# Minibinder design against a MogA/MoaB family protein

The target is a MogA/MoaB family molybdenum cofactor biosynthesis protein from Actinomycetota, possibly a single domain of it. The site centres on a helix rich in alanine and valine, with charged residues nearby.

Target sequence: MADLHSSSTHSAASQPDPAPQLEAKVLTVSDGVVHGAREDRSGVALVAAVTAAGFSVVDHQVTADGIENVAASLRSMCDEFSGLVISTGGTGFTHRDLTPEGTKLVIDREAPGLAEAMRLVNPLGRLSRGIAGTAGDAIVVNTPGSTKGCVECFEAIADVLPHAVRLLAGTPTDH

Starting binder, 64 residues: SEEERRRLRAELEEILKAAGYSEEQARRIIDAVFQSGVTDEEDIIEIVLTQAENRRRLRRRRRQ

In silico complex, binder last:
Amino acid sequence: MADLHSSSTHSAASQPDPAPQLEAKVLTVSDGVVHGAREDRSGVALVAAVTAAGFSVVDHQVTADGIENVAASLRSMCDEFSGLVISTGGTGFTHRDLTPEGTKLVIDREAPGLAEAMRLVNPLGRLSRGIAGTAGDAIVVNTPGSTKGCVECFEAIADVLPHAVRLLAGTPTDH
Amino acid sequence: SEEERRRLRAELEEILKAAGYSEEQARRIIDAVFQSGVTDEEDIIEIVLTQAENRRRLRRRRRQ
């Protein structure tokens, strides 16, 4: 519960934030991209979609599938970062699809409504094991590995993500 | 060539603007795509066309 709502607020002049520029980082999880078998189409498509939603993409990395690879990359990307960290790949049912499991090692609170909204974008969305949550001041979101699928899933939540990031960053505990 | 690359950027910007993005938004999207490390023109075109189609879909839903 935020104490700020129970007290008189000063006018907006005490909190001019000239840079409500929301930042984002994109992680592609794909053995195929790491090994050079294909270009990172889904990651670039996410960069385009996230940019179109008003975020500044400040990092775009690729890692191989696997719990440890995903967790290491997400920890690094979330460290001292306020914004969106969004991944593509590794959310399906193959034995190499372990992005949700790696993500669980990094997030501190789940945000299941975001993941639910993303699954509802098409009939096959029920096969996604992707999750969403917070990691410090970052919001972490998994999306599927296809170019169309990752963008559609992002678009399902794009309108609420700026508010969520601001809430996470702008909810100071009264200390 | 640089001239061909410049022409492609201009065409893709116009596609995004026709889909409903502002000139600044379209430029930012194109810059992000071209800075991403994907070099195959067909892939770049497909990515931008996908984004344009998504914009058109969102605009149609808001009119309902």
């Amino acid at each position: 519960m935020a104490d700020l709502h129970s007290s008189s607020t000063h006018s907006a002049a005490s909190q001019p934030d000239p840079a409500p520029q929301l930042e984002a980082k994109v992680l592609t999880v794909s053995d195929g991209v790491v090994h050079g078998a294909r270009e990172d189409r889904s990651g670039v498509a996410l960069v385009a979609a996230v940019t179109a939603a008003g975020f500044s993409v400040v990092d775009h990395q690729v890692t191989a599938d696997g719990i440890e690879n995903v967790a290491a990359s997400l920890r690094s990307m979330c460290d001292e970062f306020s914004g969106l960290v969004i991944s593509t790949g590794g959310t399906g049912f193959t034995h190499r699809d372990l992005t949700p499991e790696g993500t669980k090692l990094v997030i501190d609170r789940e945000a299941p409504g975001l993941a639910e909204a993303m699954r509802l974008v098409n009939p096959l969305g029920r096969l996604s094991r992707g999750i969403a949550g917070t990691a410090g001041d970052a919001i972490v979101v998994n999306t599927p590995g296809s170019t169309k699928g990752c963008v559609e899933c992002f678009e399902a939540i794009a309108d609420v993500l700026p508010h969520a990031v601001r809430l996470l960053a702008g909810t100071p505990t009264d200390h | 060539s640089e001239e061909e690359r410049r022409r492609l950027r201009a065409e893709l910007e116009e596609i995004l603007k026709a889909a409903g993005y502002s000139e600044e938004q379209a430029r930012r999207i194109i810059d992000a795509v071209f800075q991403s490390g994907v070099t195959d023109e067909e892939d770049i075109i497909e990515i931008v066309l996908t984004q344009a189609e998504n914009r058109r879909r969102l605009r149609r839903r808001r009119r309902q």

Every structure here, and every gain or loss in binding, is a computational estimate rather than a measurement. Each candidate makes changes to the binder and is compared with the parent sequence, the best design so far.

## Candidate 1

Ile29Phe and Asp43Lys come together. Ile29, in binder helix 2, rests on target Ala48 and Ala52. Asp43, in helix 3, forms a salt bridge with target Arg41 but lies near the like-charged Glu39.

The pair seems to hurt predicted binding and is dropped. No reliable pose emerges, so crowding by the ring and repulsion between lysine and target Arg41 remain guesses.

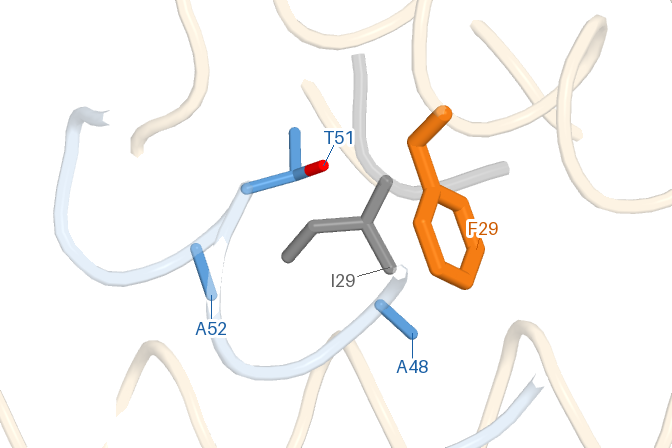
Ile29Phe beside target Ala48, Thr51 and Ala52, with the old side chain gray, the new one orange and target residues blue. The close-ups each come from a single predicted structure, whose polar contacts are dashed; some don't hold up in repeat predictions, and the text doesn't count them.

## Candidate 2

Asn54Tyr replaces a helix 3 residue that only grazes target Val151.

The change weakens predicted affinity, so the parent sequence stays. The binder's placement becomes uncertain, perhaps because this edge of the site cannot accommodate a large ring.

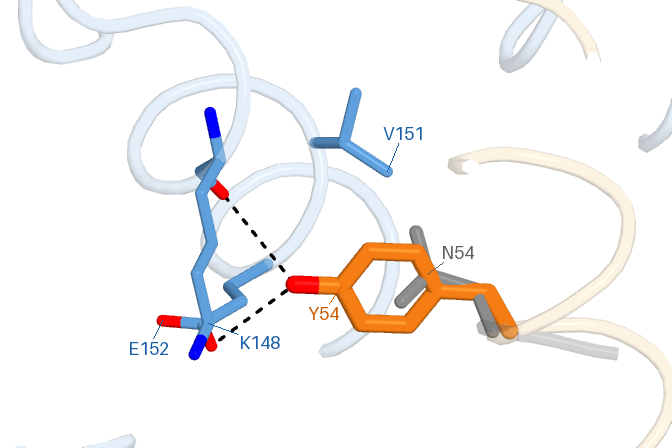
Asn54Tyr with target Lys148, Val151 and Glu152.

## Candidate 3

Val38Met alters a binder loop residue lying against target Val44, while Asp43Ile removes the charge beside target Glu39 and Arg41.

Given both changes, modelled binding drops, and neither is kept. Without a trustworthy pose, the contacts cannot show which is responsible.

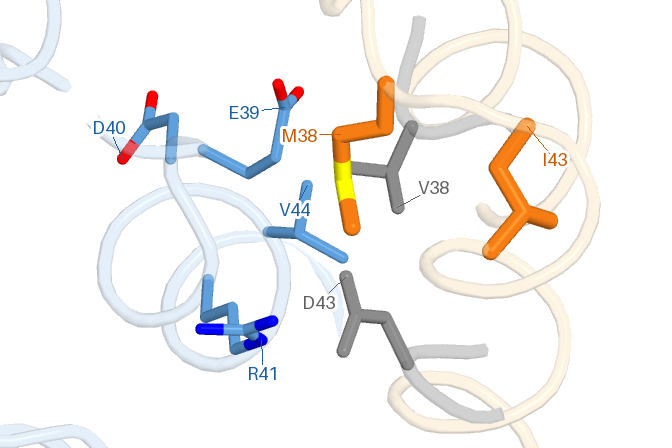
Val38Met and Asp43Ile with target Glu39, Asp40, Arg41 and Val44.

## Candidate 4

Asp43Glu lengthens the acid paired with target Arg41. Ile47Leu moves the branch point of a helix 3 side chain covering target Val44 and Ala45.

Compared with the parent sequence, this candidate shows a loss of predicted affinity and is set aside. Its pose is unresolved. Both changes preserve chemical character, which suggests that shape matters for at least one.

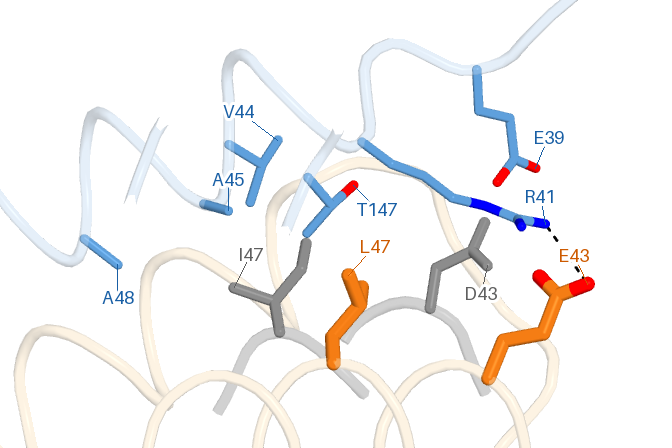
Ile47Leu and Asp43Glu with target Glu39, Arg41, Val44 and Ala45.

## Candidate 5

Arg28Gly removes a helix 2 side chain that leans on target Thr51 and hydrogen-bonds to the backbone of target Phe55.

The prediction is that this is probably a worse binder, so Arg28 stays. No dependable complex results. Glycine cannot make those contacts and may also loosen the helix.

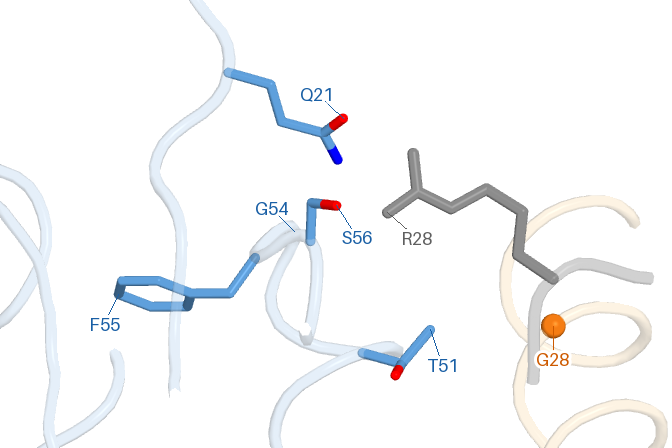
Arg28Gly with target Gln21, Thr51 and Phe55.

## Candidate 6

Val33Ile enlarges a helix 2 contact with target Val44. Asp43Ile gives up the salt bridge to target Arg41, along with the like charge near Glu39.

The pair seems to help predicted binding, and both changes enter the parent sequence. Ile33 reaches target Ala48 as well as Val44, and Ile43 lies against target Glu39 and Arg41. Fuller nonpolar packing and relief of repulsion are both plausible, but neither change is isolated.

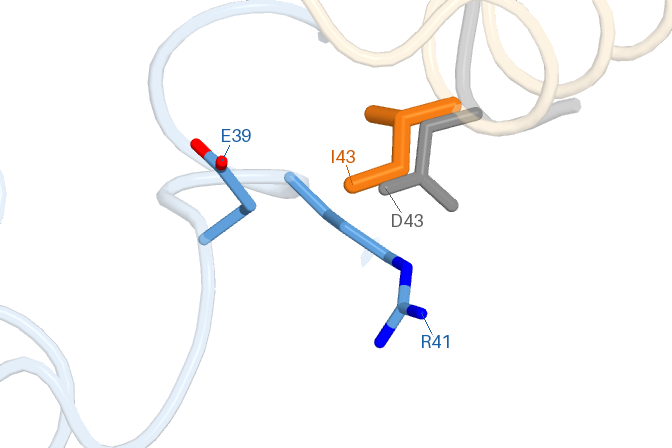
Asp43Ile with target Glu39 and Arg41.

## Candidate 7

Val38Met, on its own, changes the loop contact with target Val44.

It sharply weakens predicted affinity and is discarded, with no credible pose. The loop may need compact, branched valine. This change could also account for the loss in candidate 3.

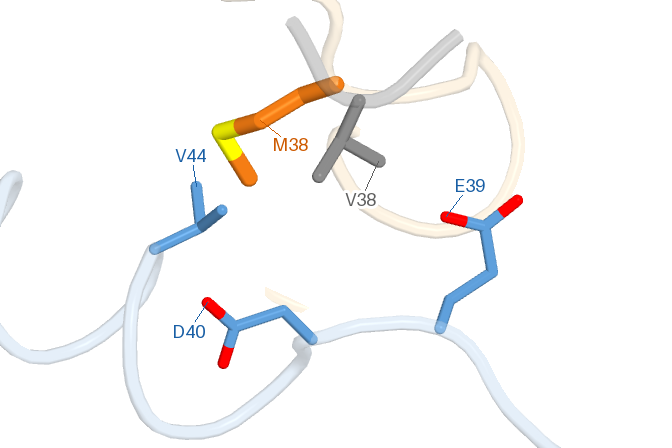
Val38Met laid onto the parent's pose, with target Glu39, Asp40 and Val44.

## Candidate 8

Ser36Ala removes a hydroxyl from a helix 2 residue touching target Val44.

Computed binding rises, and Ala36 is carried forward. Its partner is still target Val44. Alanine probably suits that nonpolar neighbour better, and it also favors a helix more than serine does.

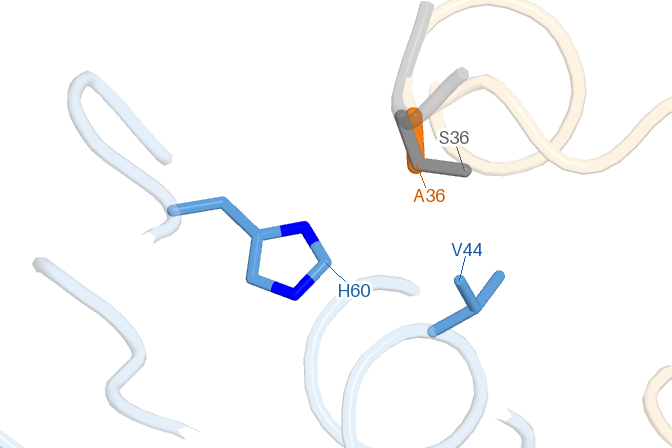
Ser36Ala with target Val44 and His60.

## Candidate 9

Ala32Leu, Val38Phe and Asn54Tyr all add bulk. Ala32, in helix 2, meets target Thr51, Val38 meets target Val44, and Asn54 now sits against target Glu155.

Relative to the parent sequence, the candidate shows a large loss of predicted affinity and is rejected. It cannot be placed reliably. Crowding is possible at any of these positions.

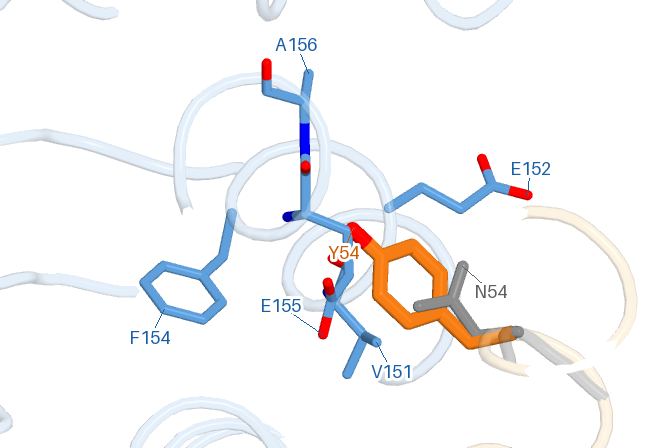
Asn54Tyr laid onto the parent's pose, with target Val151, Glu152 and Glu155.

## Candidate 10

Thr50Ile replaces a helix 3 residue that scarcely reaches target Thr147.

The computed verdict is probably a much better binder, and Ile50 joins the parent sequence. It nestles against target Thr147, Lys148 and Val151. The longer nonpolar side chain likely turns a marginal touch into useful packing on a second target helix.

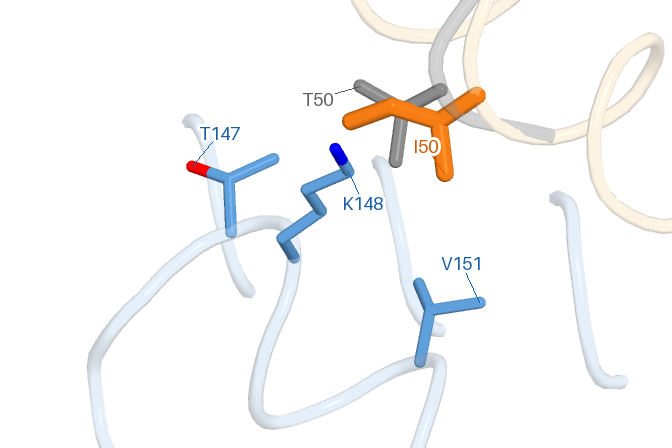
Thr50Ile with target Thr147, Lys148 and Val151.

## Candidate 11

Val38Met and Asn54Lys lengthen the side chains touching target Val44 and Glu155, respectively.

Together they seem to hurt predicted binding badly, and both are dropped. The pose is uncertain. Methionine could explain the loss alone, so lysine's part is unclear here.

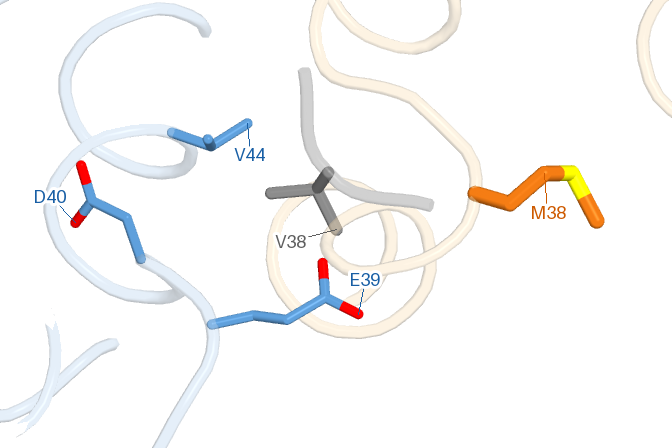
Val38Met overlaid on the parent's pose, near target Glu39, Asp40 and Val44.

## Candidate 12

Val38Met, at the contact with target Val44, is paired with Asp40Asn. The binder's loop residue Asp40 makes a backbone hydrogen bond to target Glu39, while their negative charges sit close.

The pair greatly weakens expected affinity and is not kept. No clear binding mode appears. Any benefit from removing the charge may be masked by methionine.

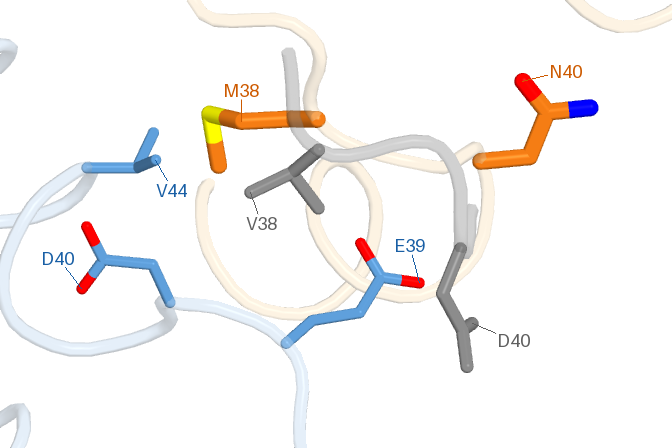
Val38Met and Asp40Asn laid onto the parent's pose, with target Glu39, Asp40 and Val44.

## Candidate 13

Asn54Lys alone puts a positive charge where asparagine contacts target Glu155.

Modelled binding drops steeply, so Asn54 stays. A salt bridge looks possible on paper, but no reliable pose supports one. Since tyrosine also loses here, the position may prefer a short side chain.

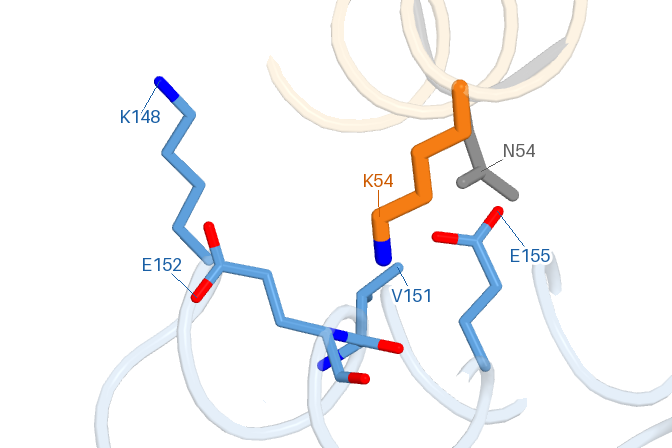
Asn54Lys laid onto the parent's pose, with target Lys148, Val151, Glu152 and Glu155.

## Candidate 14

Ala36Val enlarges a contact with target Val44, and Asp40Ser removes the binder's acid near target Glu39. Glu46Gln neutralizes a helix 3 residue that forms a salt bridge with target Arg41.

Against the parent sequence, this candidate shows a large loss of computed affinity and is set aside. Its placement is unresolved. Crowding at position 36 or the missing salt bridge could contribute, but the changes cannot be separated.

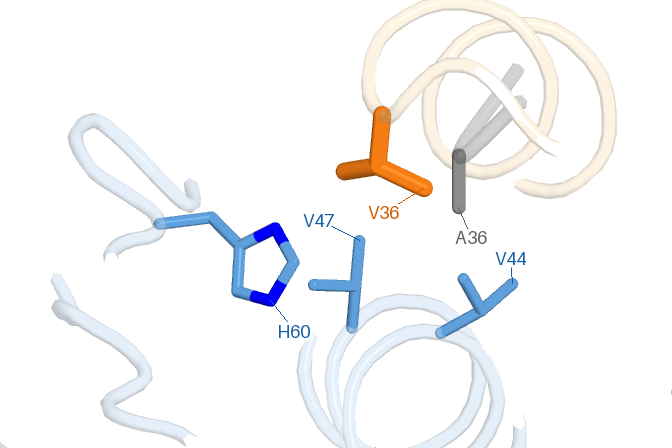
Ala36Val with target Val44, Val47 and His60.

## Candidate 15

Val38Met again replaces the loop valine on target Val44, this time as the sole change to a parent carrying Ala36 and Ile50.

The prediction is probably a far worse binder, and valine stays. The pose is again unreliable, suggesting that better packing elsewhere does not compensate.

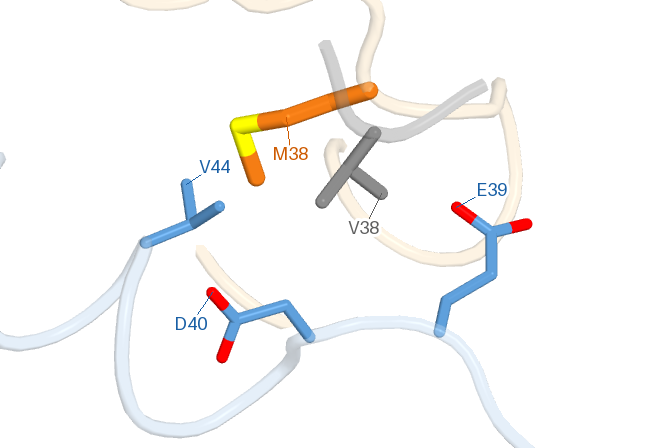
Val38Met placed on the parent's pose, beside target Glu39, Asp40 and Val44.

## Candidate 16

Leu12Ala shortens a helix 1 residue with no lasting target contact. Tyr21Phe removes a hydroxyl from a loop residue on target Ala52. Gln51Val replaces a polar helix 3 residue on target Ala49.

The set seems to help predicted binding and is carried forward. Val51 contacts target Ala48, Phe21 keeps target Ala52, and Ala12 still has no steady partner. The binder's Ile29 also gains target Thr51. Less polar side chains may suit this alanine-rich surface, though no single change can take the credit.

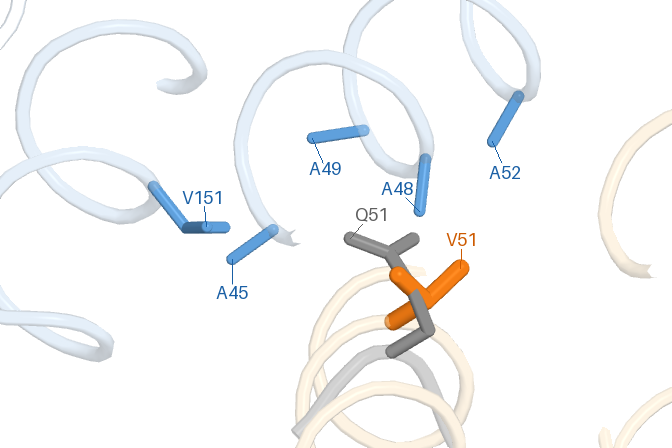
Gln51Val with target Ala45, Ala48, Ala49 and Ala52.

## Candidate 17

Val38Met is applied to the updated parent sequence, where valine still touches target Val44.

It severely weakens predicted affinity and is rejected, leaving no convincing pose. The same result in different backgrounds points to a local shape requirement.

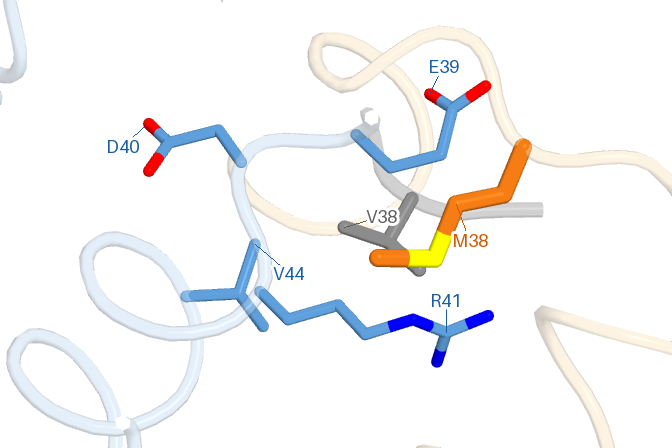
Val38Met with target Glu39, Asp40, Arg41 and Val44.

## Final design

The best design is candidate 16, carrying Leu12Ala, Tyr21Phe, Val33Ile, Ser36Ala, Asp43Ile, Thr50Ile and Gln51Val. It is predicted to bind far better than the start, with a confidently modelled interface.

Final sequence: SEEERRRLRAEAEEILKAAGFSEEQARRIIDAIFQAGVTDEEIIIEIVLIVAENRRRLRRRRRQ

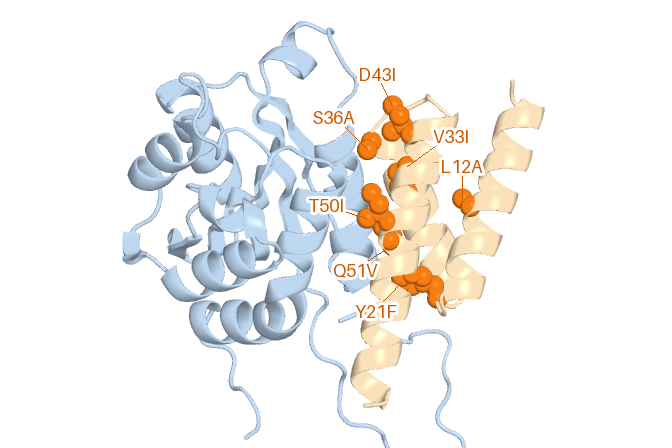
The final complex, with the target pale blue, the binder pale orange and side chains that differ from the start as orange spheres.

## What this target wants

The predictions favor closely fitted nonpolar side chains along the target helix from Val44 to Ala52. Binder Ile33, Ala36, Val38 and Ile47 surround target Val44, while binder Phe21, Ile29 and Val51 cover the stretch from target Ala48 to Ala52. Binder Ile50 extends the packing to target Thr147, Lys148 and Val151 and gives the largest predicted gain from a single change.

At the charged edges, the favored binder has nonpolar Ile43 against target Glu39 and Arg41, acidic Glu46 paired with target Arg41, and short, neutral Asn54 against target Glu155. Positions 43 and 46 are only ever changed alongside others, so their preferences are less certain.

The predictions argue against methionine at binder position 38, tyrosine or lysine at 54, and glycine at 28, although Arg28 is not among the final contacts. Extra bulk at 29, 32 or 36, phenylalanine at 38 and leucine at 47 are also suspect, but only on the evidence of combined changes.